Substitutions in a minibinder designed against RcdA

The target is the HTH-type transcriptional regulator RcdA from Actinomycetes, possibly represented here by a single domain, with the sequence: MARRNALIEATYAAGREHGLRALSLTDVAKEAGLTRGAVLYYYDDLDSLLVEAHAAGVSRFCDERDELVAATQDPRRQLDIAIDAGLPTGPDDALMRLLFELDVLAGSSALHEKLVQELDRRQAATYRNIIATGERAGVFTPTPSGDLVATTMVALEDGYGLHIVADHITTHDVAADGMRAVAAQLGCPTIRG

The starting design is a 94-residue minibinder with the sequence: SKEEREALRDLLKELLEILKEILEENEKDGGPFSPRVIREMIELVEMMLEILDEDDDDDDDDDDVFDSFGPFFFAVVSFVLSFIAIYRRRRRRR

Co-folded model of the target and the binder:
């Protein structure tokens, strides 16, 4: 378990350095301080390691965000947390870079496609749940509807995420402020303070 | 104004056509981003067009409703334009 987790972390780091197309098991082994043979003890090939790294990445992203959201009961703060946690920390965010690259594999791999669909469902559920909580509490008036606001937030999260990691044309805080402004315009103001 | 609303509708329709062409090319030949993100952008533009159509059909001549959504519409247009530019830049590198 600890060695598998270390290999997964090394996969994120090696993926950031080399890019997914050029990545090899030797690159991951070097990053982890292991031999290629030691890596092959745990994984049959790079593709099986990438599936595990993809699954672990989806779980880590979604679980950690949902835990942060659950730490408060105020839906305005929940929305603020979800927005901040949903965006890459910067262009060198190894996990988020690899997740965006792995998303491209969905068209050619059933295992990666299932994981992309799972991520999409969990992204939408996070926003839908927060918006519903705020609506019940009377602090959100989602316009035109909670579903459309959630769909908008997921689209912005994915698009701004690409802006941060792929082209470096925005920063985490600028993108997050943009998402907050849109949410507020749609009747779902975040906490300001 | 009614003129501003029609211009926005025309622009959104042009963006929708561009995104659909990008999606078709991406699905046929592959591309730098997954079709899922391109479809998210299409859905967003389609939703904006639906809001404009409902506002135009169901309301009296009331520009105040359009003005309430104005900042949202322009933010989304800017976002989608940026996405298209990034996509095409990444496509040329491939």
């Amino acid at each position: 378990m600890a060695r598998r987790n270390a290999l997964i972390e090394a996969t994120y780091a090696a993926g950031r350095e080399h890019g997914l197309r050029a990545l090899s098991l030797t690159d991951v082994a070097k990053e982890a301080g292991l031999t290629r043979g030691a890596v092959l003890y745990y994984y049959d090939d790079l593709d099986s390691l990438l599936v595990e790294a993809h699954a672990a990445g989806v779980s880590r992203f979604c679980d950690e965000r949902d835990e942060l959201v659950a730490a408060t009961q105020d839906p305005r703060r929940q929305l603020d947390i979800a927005i901040d946690a949903g965006l890459p920390t910067g262009p060198d965010d190894a996990l988020m870079r690899l997740l965006f690259e792995l998303d491209v594999l969905a068209g050619s791999s059933a295992l990666h496609e299932k994981l992309v669909q799972e991520l999409d469902r969990r992204q939408a559920a996070t926003y839908r749940n927060i918006i519903a909580t705020g609506e019940r509490a009377g602090v959100f008036t989602p316009t035109p509807s909670g579903d459309l606001v959630a769909t908008t937030m997921v689209a912005l999260e994915d698009g701004y995420g690409l802006h941060i990691v792929a082209d470096h044309i925005t920063t985490h805080d600028v993108a997050a402020d943009g998402m907050r402004a849109v949410a507020a315009q749609l009747g779902c103001p975040t906490i300001r303070g | 104004s009614k003129e501003e609303r029609e211009a926005l509708r025309d622009l959104l329709k042009e963006l929708l056509e561009i995104l659909k062409e990008i999606l078709e090319e991406n699905e046929k030949d592959g591309g730098p981003f997954s079709p899922r993100v391109i479809r998210e952008m299409i859905e967003l533009v389609e939703m904006m067009l639906e809001i404009l159509d409902e506002d135009d059909d169901d309301d009296d001549d009331d520009d105040d409703v359009f003005d309430s959504f104005g900042p949202f519409f322009f933010a989304v247009v800017s976002f989608v334009l940026s996405f298209i530019a990034i996509y095409r830049r990444r496509r040329r590198r491939r």

The site is mostly helical. It includes an acidic patch formed by target D103, D120 and D158, a largely nonpolar stretch from L148 to A166, the loop residues T143 and P144, and V182, Q185 and L186 near the C-terminus. The binder faces it with helices 2 and 3 and the loop preceding helix 2. Residues numbered 100 or higher belong to the target, and lower numbers belong to the binder unless stated otherwise.

All structures and effects described here come from a structural model and remain predictions, unverified by experiment. Each mutant is made from and compared with the parent, meaning the best design up to that point.

Mutant 1. In I86L+R94H, the original I86 of helix 3 rests against target H163 and I169, and the terminal R94 lies near the like charge of target R21. Predicted binding is greatly improved. L86 gives up I169 but reaches L162, H163, A166 and D167, while H94 only grazes target R21. Elsewhere, V37 meets L162 and S82 hydrogen-bonds to H163, although E43 loses T151 and F79 loses H163. Leucine, which branches farther from the backbone, may fit this surface better, and the mostly neutral histidine probably relieves repulsion. Their shares of the gain cannot be separated. This mutant becomes the parent.

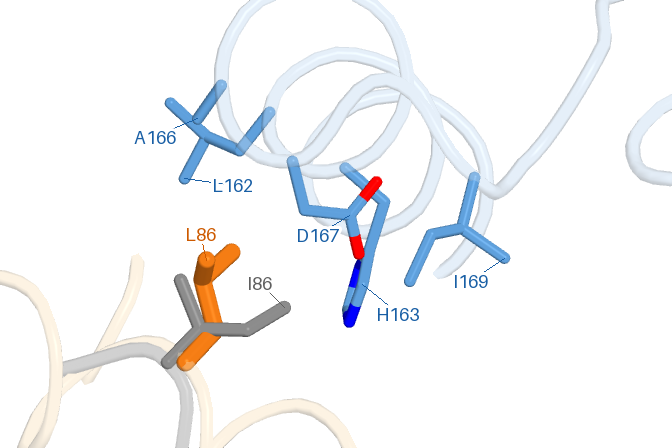
The I86L substitution, with the old side chain in gray, the new one in orange, and target L162, H163, A166, D167 and I169 in blue. Here and below, any dashes link polar atoms that lie close in one sampled model; the text counts only contacts that most of the models share.

Mutant 2. E40Q+F79Y alters both interface helices. E40 touches target A155 and D158 and sits close to the negative charges of D120 and D158, while F79 lies across A155, L156, G159 and Y160. Computed binding goes down sharply. The model cannot place this mutant reliably, so its contacts offer no explanation. The added hydroxyl of tyrosine may be hard to accommodate on a nonpolar surface, but E40Q could equally be responsible. Neither substitution is kept.

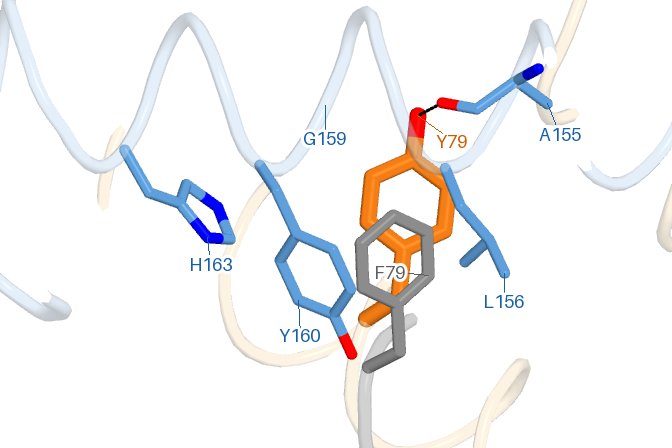
Position 79 in F79Y, shown with target A155, L156, G159, Y160 and H163.

Mutant 3. S68I replaces a serine in helix 3 that makes only marginal contact with target Q185. The substitution is predicted to be harmless, with no real gain. I68 finds no lasting partner on the target, although E43 regains T151. The position appears too peripheral for a larger nonpolar side chain to matter, and the parent is retained.

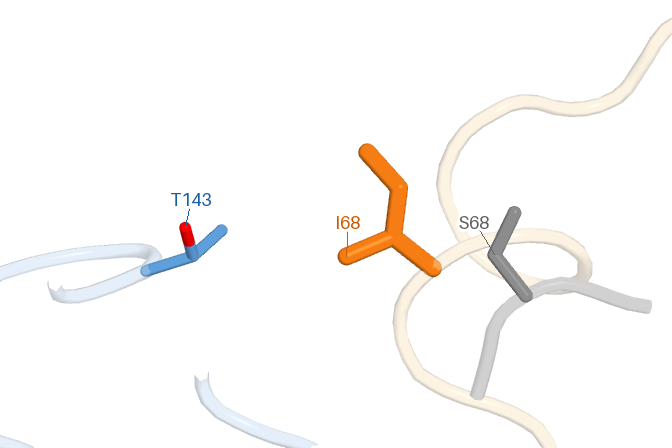
S68I, shown with target T143.

Mutant 4. S82Y removes the serine that hydrogen-bonds to target H163. This is predicted to diminish binding. Y82 leans on H163 and hydrogen-bonds to D167 instead, while V37 picks up D158, E43 picks up T151, and R89 forms a salt bridge with D167. These additions evidently do not compensate. A small hydroxyl side chain probably suits the space beside H163 better than a bulky ring, and S82 stays.

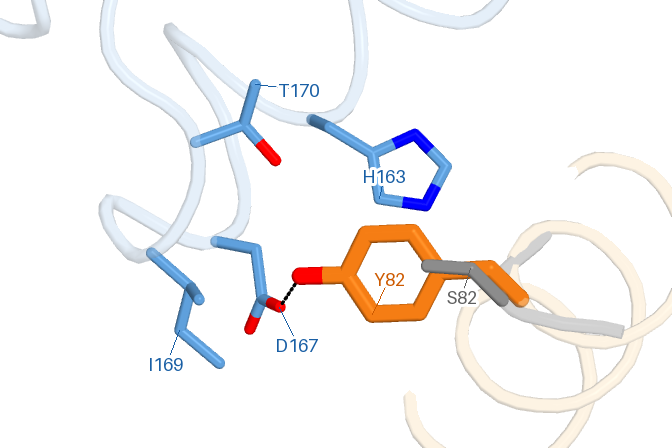
S82Y beside target H163, D167, I169 and T170.

Mutant 5. E40M+M47I+H94F replaces the glutamate lying against target A155 and D158, the methionine touching L148, and the histidine at the edge of target R21. Predicted binding is strongly reduced. M40 contacts V154, A155 and D158, I47 contacts L148 and T151, and F94 has no consistent partner. E43 also meets T151. These contacts do not explain the loss, since an apparent charge repulsion is gone and the nonpolar contacts are broader. No single substitution can be blamed, and all are discarded.

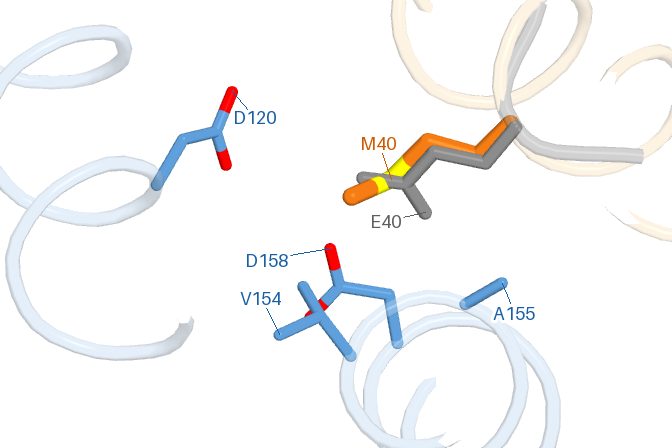
E40M among target D120, V154, A155 and D158.

Mutant 6. S34G removes a side chain that lies against target D103, in the loop just before helix 2. The change is predicted to boost binding. G34 itself only brushes D103 and V104, but R36 now settles against D103 and hydrogen-bonds to Q123, and V37 reaches D158. P71 loses most of its contact with Q185. The likely benefit is indirect: the small size and backbone freedom of glycine may let the start of helix 2 sit better against the acidic patch. G34 is carried forward.

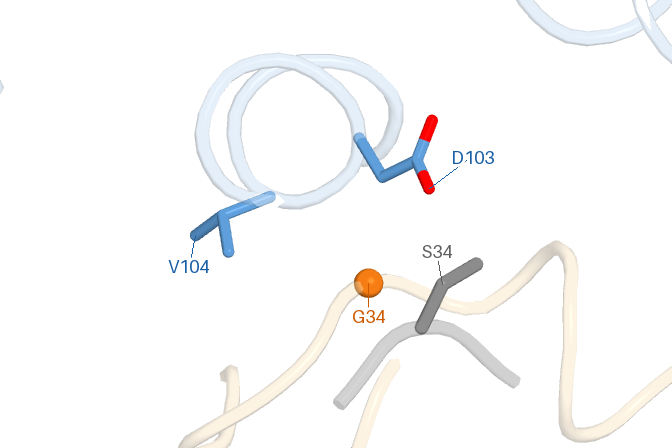
S34G next to target D103 and V104.

Mutant 7. P71G replaces a proline in helix 3 that now scarcely reaches target Q185. Predicted binding is essentially unchanged. G71 has the same faint contact, which suggests that the proline ring contributes little to the interface. The parent is not replaced.

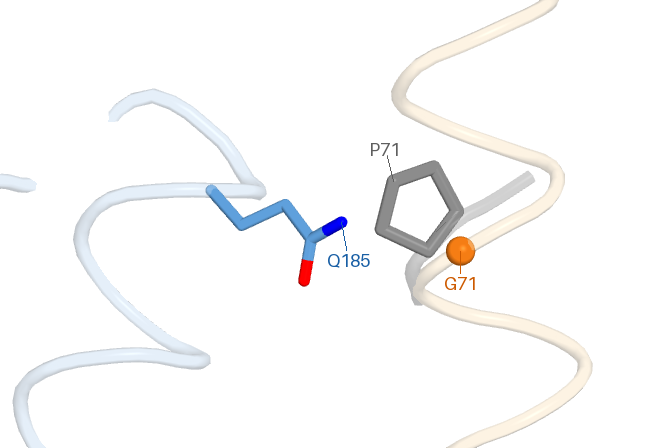
P71G, shown with target Q185.

Mutant 8. L44V+I51A+D67S shortens three side chains. In helix 2, L44 touches target T152 and I51 touches P144 and L148, while D67 in helix 3 has no regular partner. Together the substitutions are predicted to be harmless, though not helpful. V44 contacts T151 instead of T152, and neither A51 nor S67 engages the target. The contacts of I51 therefore seem dispensable, at least in this combination. None of the three is adopted.

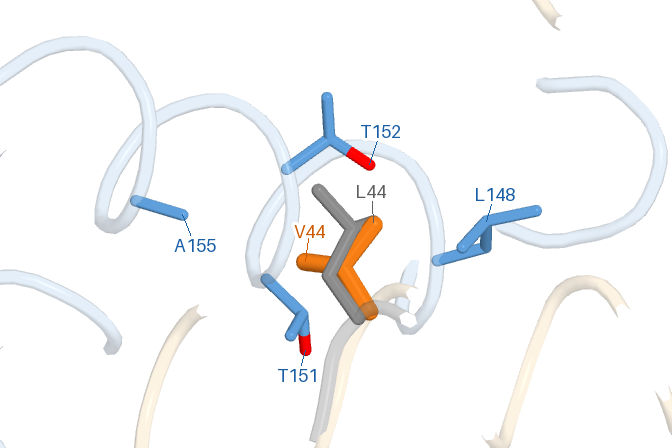
L44V with target L148, T151, T152 and A155.

Mutant 9. K28E+M41L+F69H changes one residue in each helix. K28 makes no sustained contact with the target, M41 rests on A155, and F69 lies against T143, P144 and L186. Computed binding goes up. H69 stays against T143 and hydrogen-bonds to both its side chain and its backbone. E28 remains off the interface, and L41 only skims A155. In addition, L44 gains T151 and L86 loses L162. Histidine can satisfy polar loop groups that phenylalanine cannot, which is a plausible source of the gain, but this mutant does not isolate it. All three substitutions enter the parent.

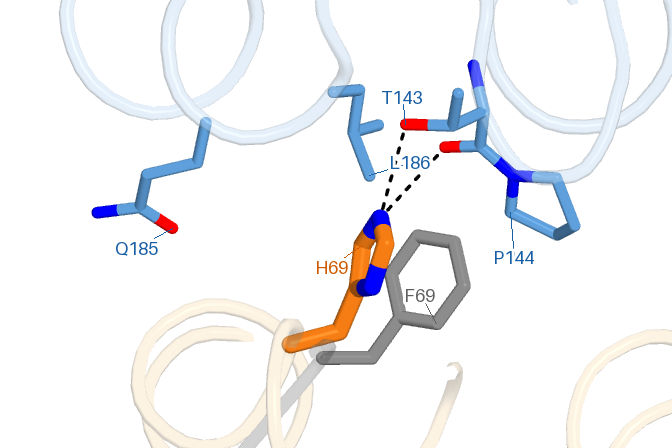
F69H with target T143, P144, Q185 and L186.

Mutant 10. G34I+F72I+F79I places isoleucine at three positions. G34 lies lightly against target D103 and V104. F72 contacts L148, T152, V182 and L186, with a backbone hydrogen bond to Q185, and F79 covers A155, L156, G159 and Y160. The combination is predicted to be very harmful. I72 keeps only L148 and L186, and I79 keeps only L156. I34 meets F100, D103 and L162, but its neighbors lose contacts: F33 with A166, P35 with A106, and R36 with L119. New contacts of M48 with L148 and H69 with P144 do not make up the difference. Isoleucine probably cannot cover the surface that the rings do, and added bulk at position 34 may also displace the loop. The parent stands.

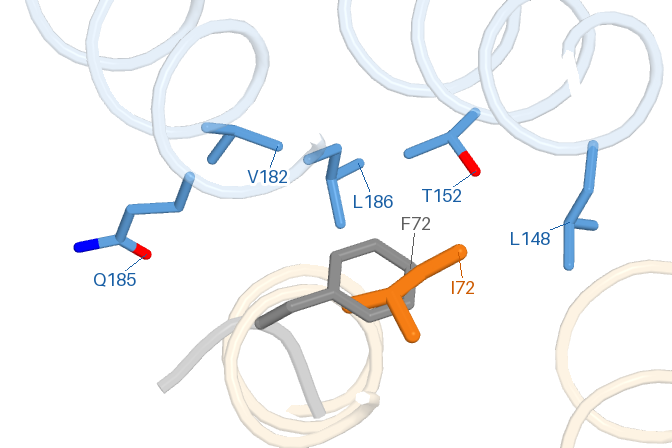
F72I among target L148, T152, V182, Q185 and L186.

Mutant 11. P71G is tested again, now in the parent carrying K28E+M41L+F69H, where P71 still only grazes target Q185. Computed binding stays about level. G71 keeps the same slight contact, so the position appears indifferent to this exchange in both backgrounds. Proline is retained.

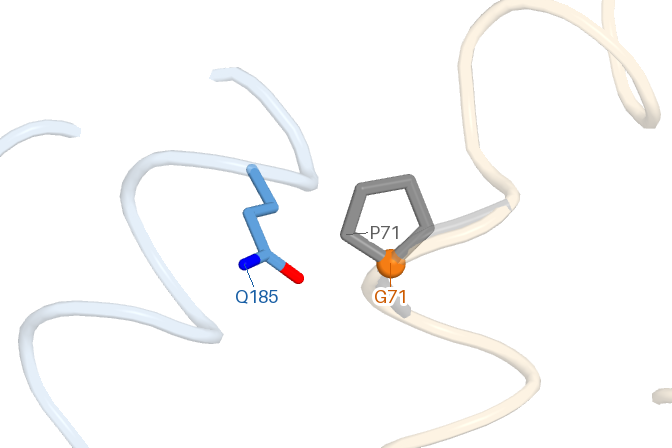
P71G in this background, beside target Q185.

Mutant 12. F33V shrinks a loop residue that touches target L162 and A166. Predicted binding is about the same as in the parent. V33 keeps L162 and lets go of A166, while R36 and E40 come against D120 and R89 forms a salt bridge with D167. A smaller nonpolar side chain seems sufficient here, perhaps helped by those adjustments, but it offers no advantage and is not kept.

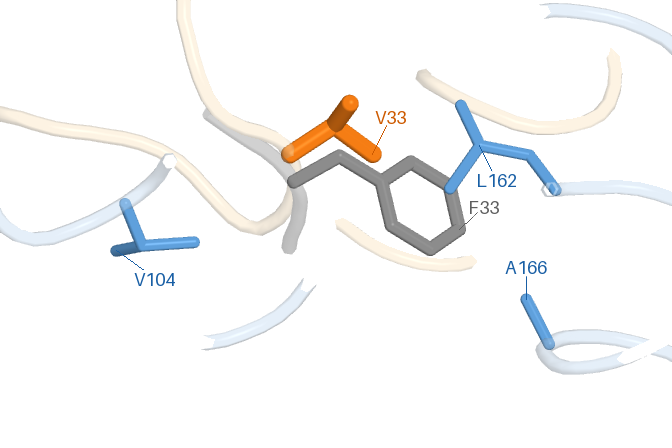
F33V with target V104, L162 and A166.

Mutant 13. In E40L+F72K+A75L, the original E40 contacts target V154, A155 and D158 and lies near D120. F72 sits among L148, T152, V182 and L186 with its backbone bonded to Q185, and A75 just reaches V182. These substitutions are predicted to diminish binding severely. L40 retains V154 and A155, K72 touches only Q185 and L186, and L75 meets Q185. R36 trades L119 for a salt bridge with D120, I51 loses L148, and H69 loses its bond to the T143 backbone. A charged lysine is likely a poor match for the nonpolar surroundings of position 72, although either leucine may add to the loss. The mutant is set aside.

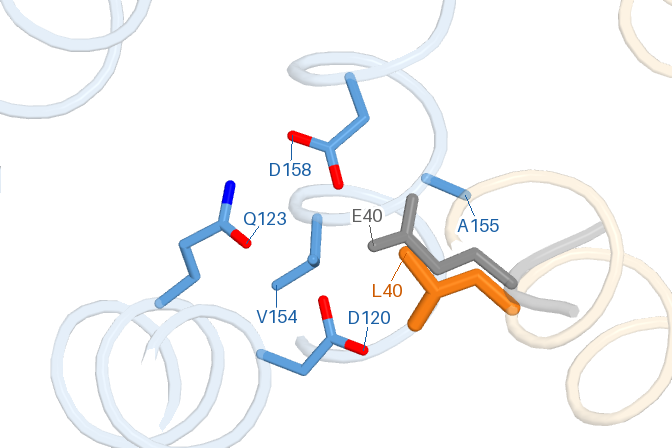
E40L with target D120, Q123, V154, A155 and D158.

Mutant 14. M47R+L86N+R90F makes two nonpolar positions polar and one charged position aromatic. M47 contacts target D147, L148 and T151, L86 contacts H163 and A166, and R90 lies against A166 and hydrogen-bonds to its backbone. Predicted binding is reduced. R47 keeps only L148, N86 hydrogen-bonds to H163 and touches I169 in place of A166, and F90 merely brushes A166 and D167. Elsewhere, F33 gains F100 and E101 and V37 gains G159, but P35 loses A106 and R36 loses V116 and L119. Poorer nonpolar contact and the missing bond to A166, which a phenylalanine side chain cannot make, are both plausible causes. The parent is kept.

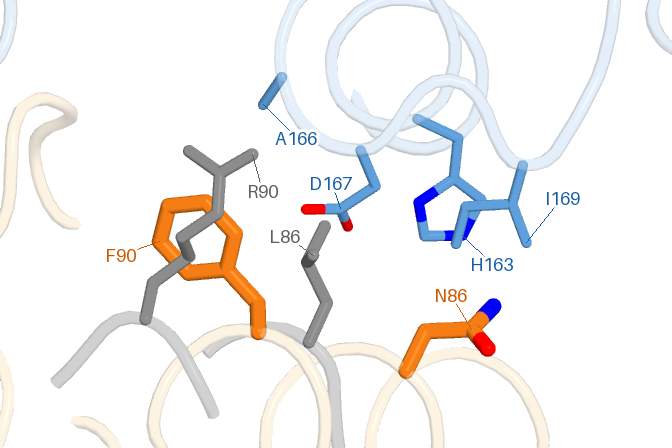
L86N and R90F with target H163, A166, D167 and I169.

Mutant 15. H69L replaces the histidine that hydrogen-bonds to the side chain and backbone of target T143. The substitution is predicted to be harmless, leaving binding about where it was. L69 makes only light contact with T143, Q185 and L186. P71 regains Q185, while P35 loses A106 and R36 loses L119 and its bond to Q123. The hydrogen bonds to T143 thus appear optional, which weakens the case that they explain the gain in mutant 9. H69 remains in the parent.

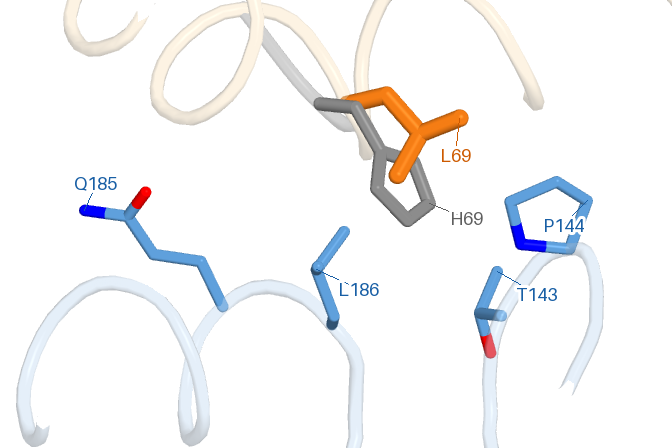
H69L with target T143, P144, Q185 and L186.

Mutant 16. F79H exchanges the ring lying over target A155, L156, G159 and Y160 for a smaller, more polar one. Computed binding shows no clear change. H79 keeps L156, G159 and Y160, and H69 loses its bond to the T143 side chain. A flat ring may matter more here than strong hydrophobicity, since histidine preserves contacts that isoleucine loses. The substitution is not adopted.

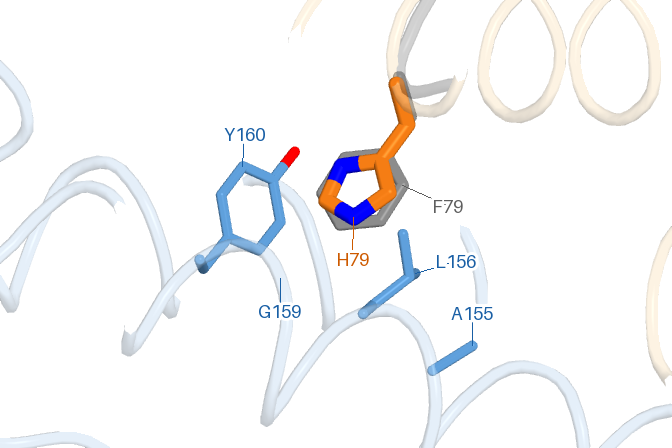
F79H over target A155, L156, G159 and Y160.

The best design overall is mutant 9, which differs from the start by K28E+S34G+M41L+F69H+I86L+R94H. Its predicted binding is greatly improved over the starting design, and its interface is modelled with confidence. Its sequence is: SKEEREALRDLLKELLEILKEILEENEEDGGPFGPRVIRELIELVEMMLEILDEDDDDDDDDDDVFDSHGPFFFAVVSFVLSFIALYRRRRRRH

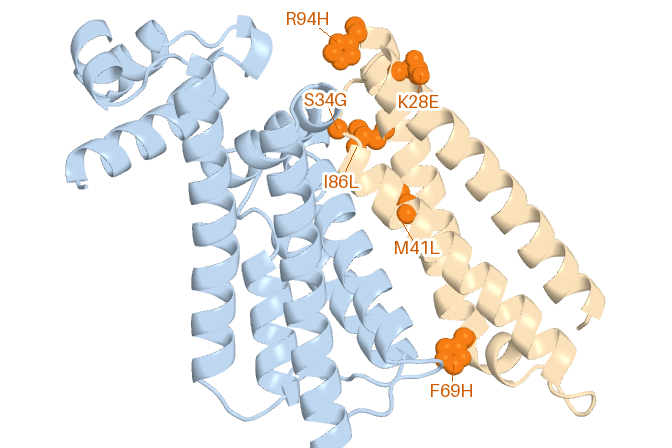
The final complex, with the target in pale blue, the binder in pale orange, and side chains that differ from the start as orange spheres.

The predictions favor a binder that covers the nonpolar part of RcdA with flat rings. F72 spans target L148, T152, V182 and L186, and F79 lies over the surface around G159, where histidine also serves. Mutants containing isoleucine or lysine at 72, or isoleucine or tyrosine at 79, fare much worse, though always alongside other substitutions. Along helix 2, L44 and M47 extend the nonpolar contact over L148, T151 and T152.

At the acidic patch, the predictions favor glycine at 34 next to R36, which forms salt bridges with target D103 and D158. R39 adds a salt bridge with E113. E40 is best left in place despite its acidic neighbors: every mutant that replaces it has much lower predicted binding, although it is never changed alone and the contacts give no reason.

Around target H163 and A166, the favored arrangement is a small hydrogen-bonding serine at 82, leucine at 86, and arginine at 90 to bond with the target backbone. Tyrosine at 82 should be avoided, and histidine at 94 is favored over arginine only as part of the pair with L86. Positions 33, 68, 69 and 71 tolerate the single substitutions tested on them. Additional contacts alone are a poor guide on this target, since several mutants gain them while computed binding goes down.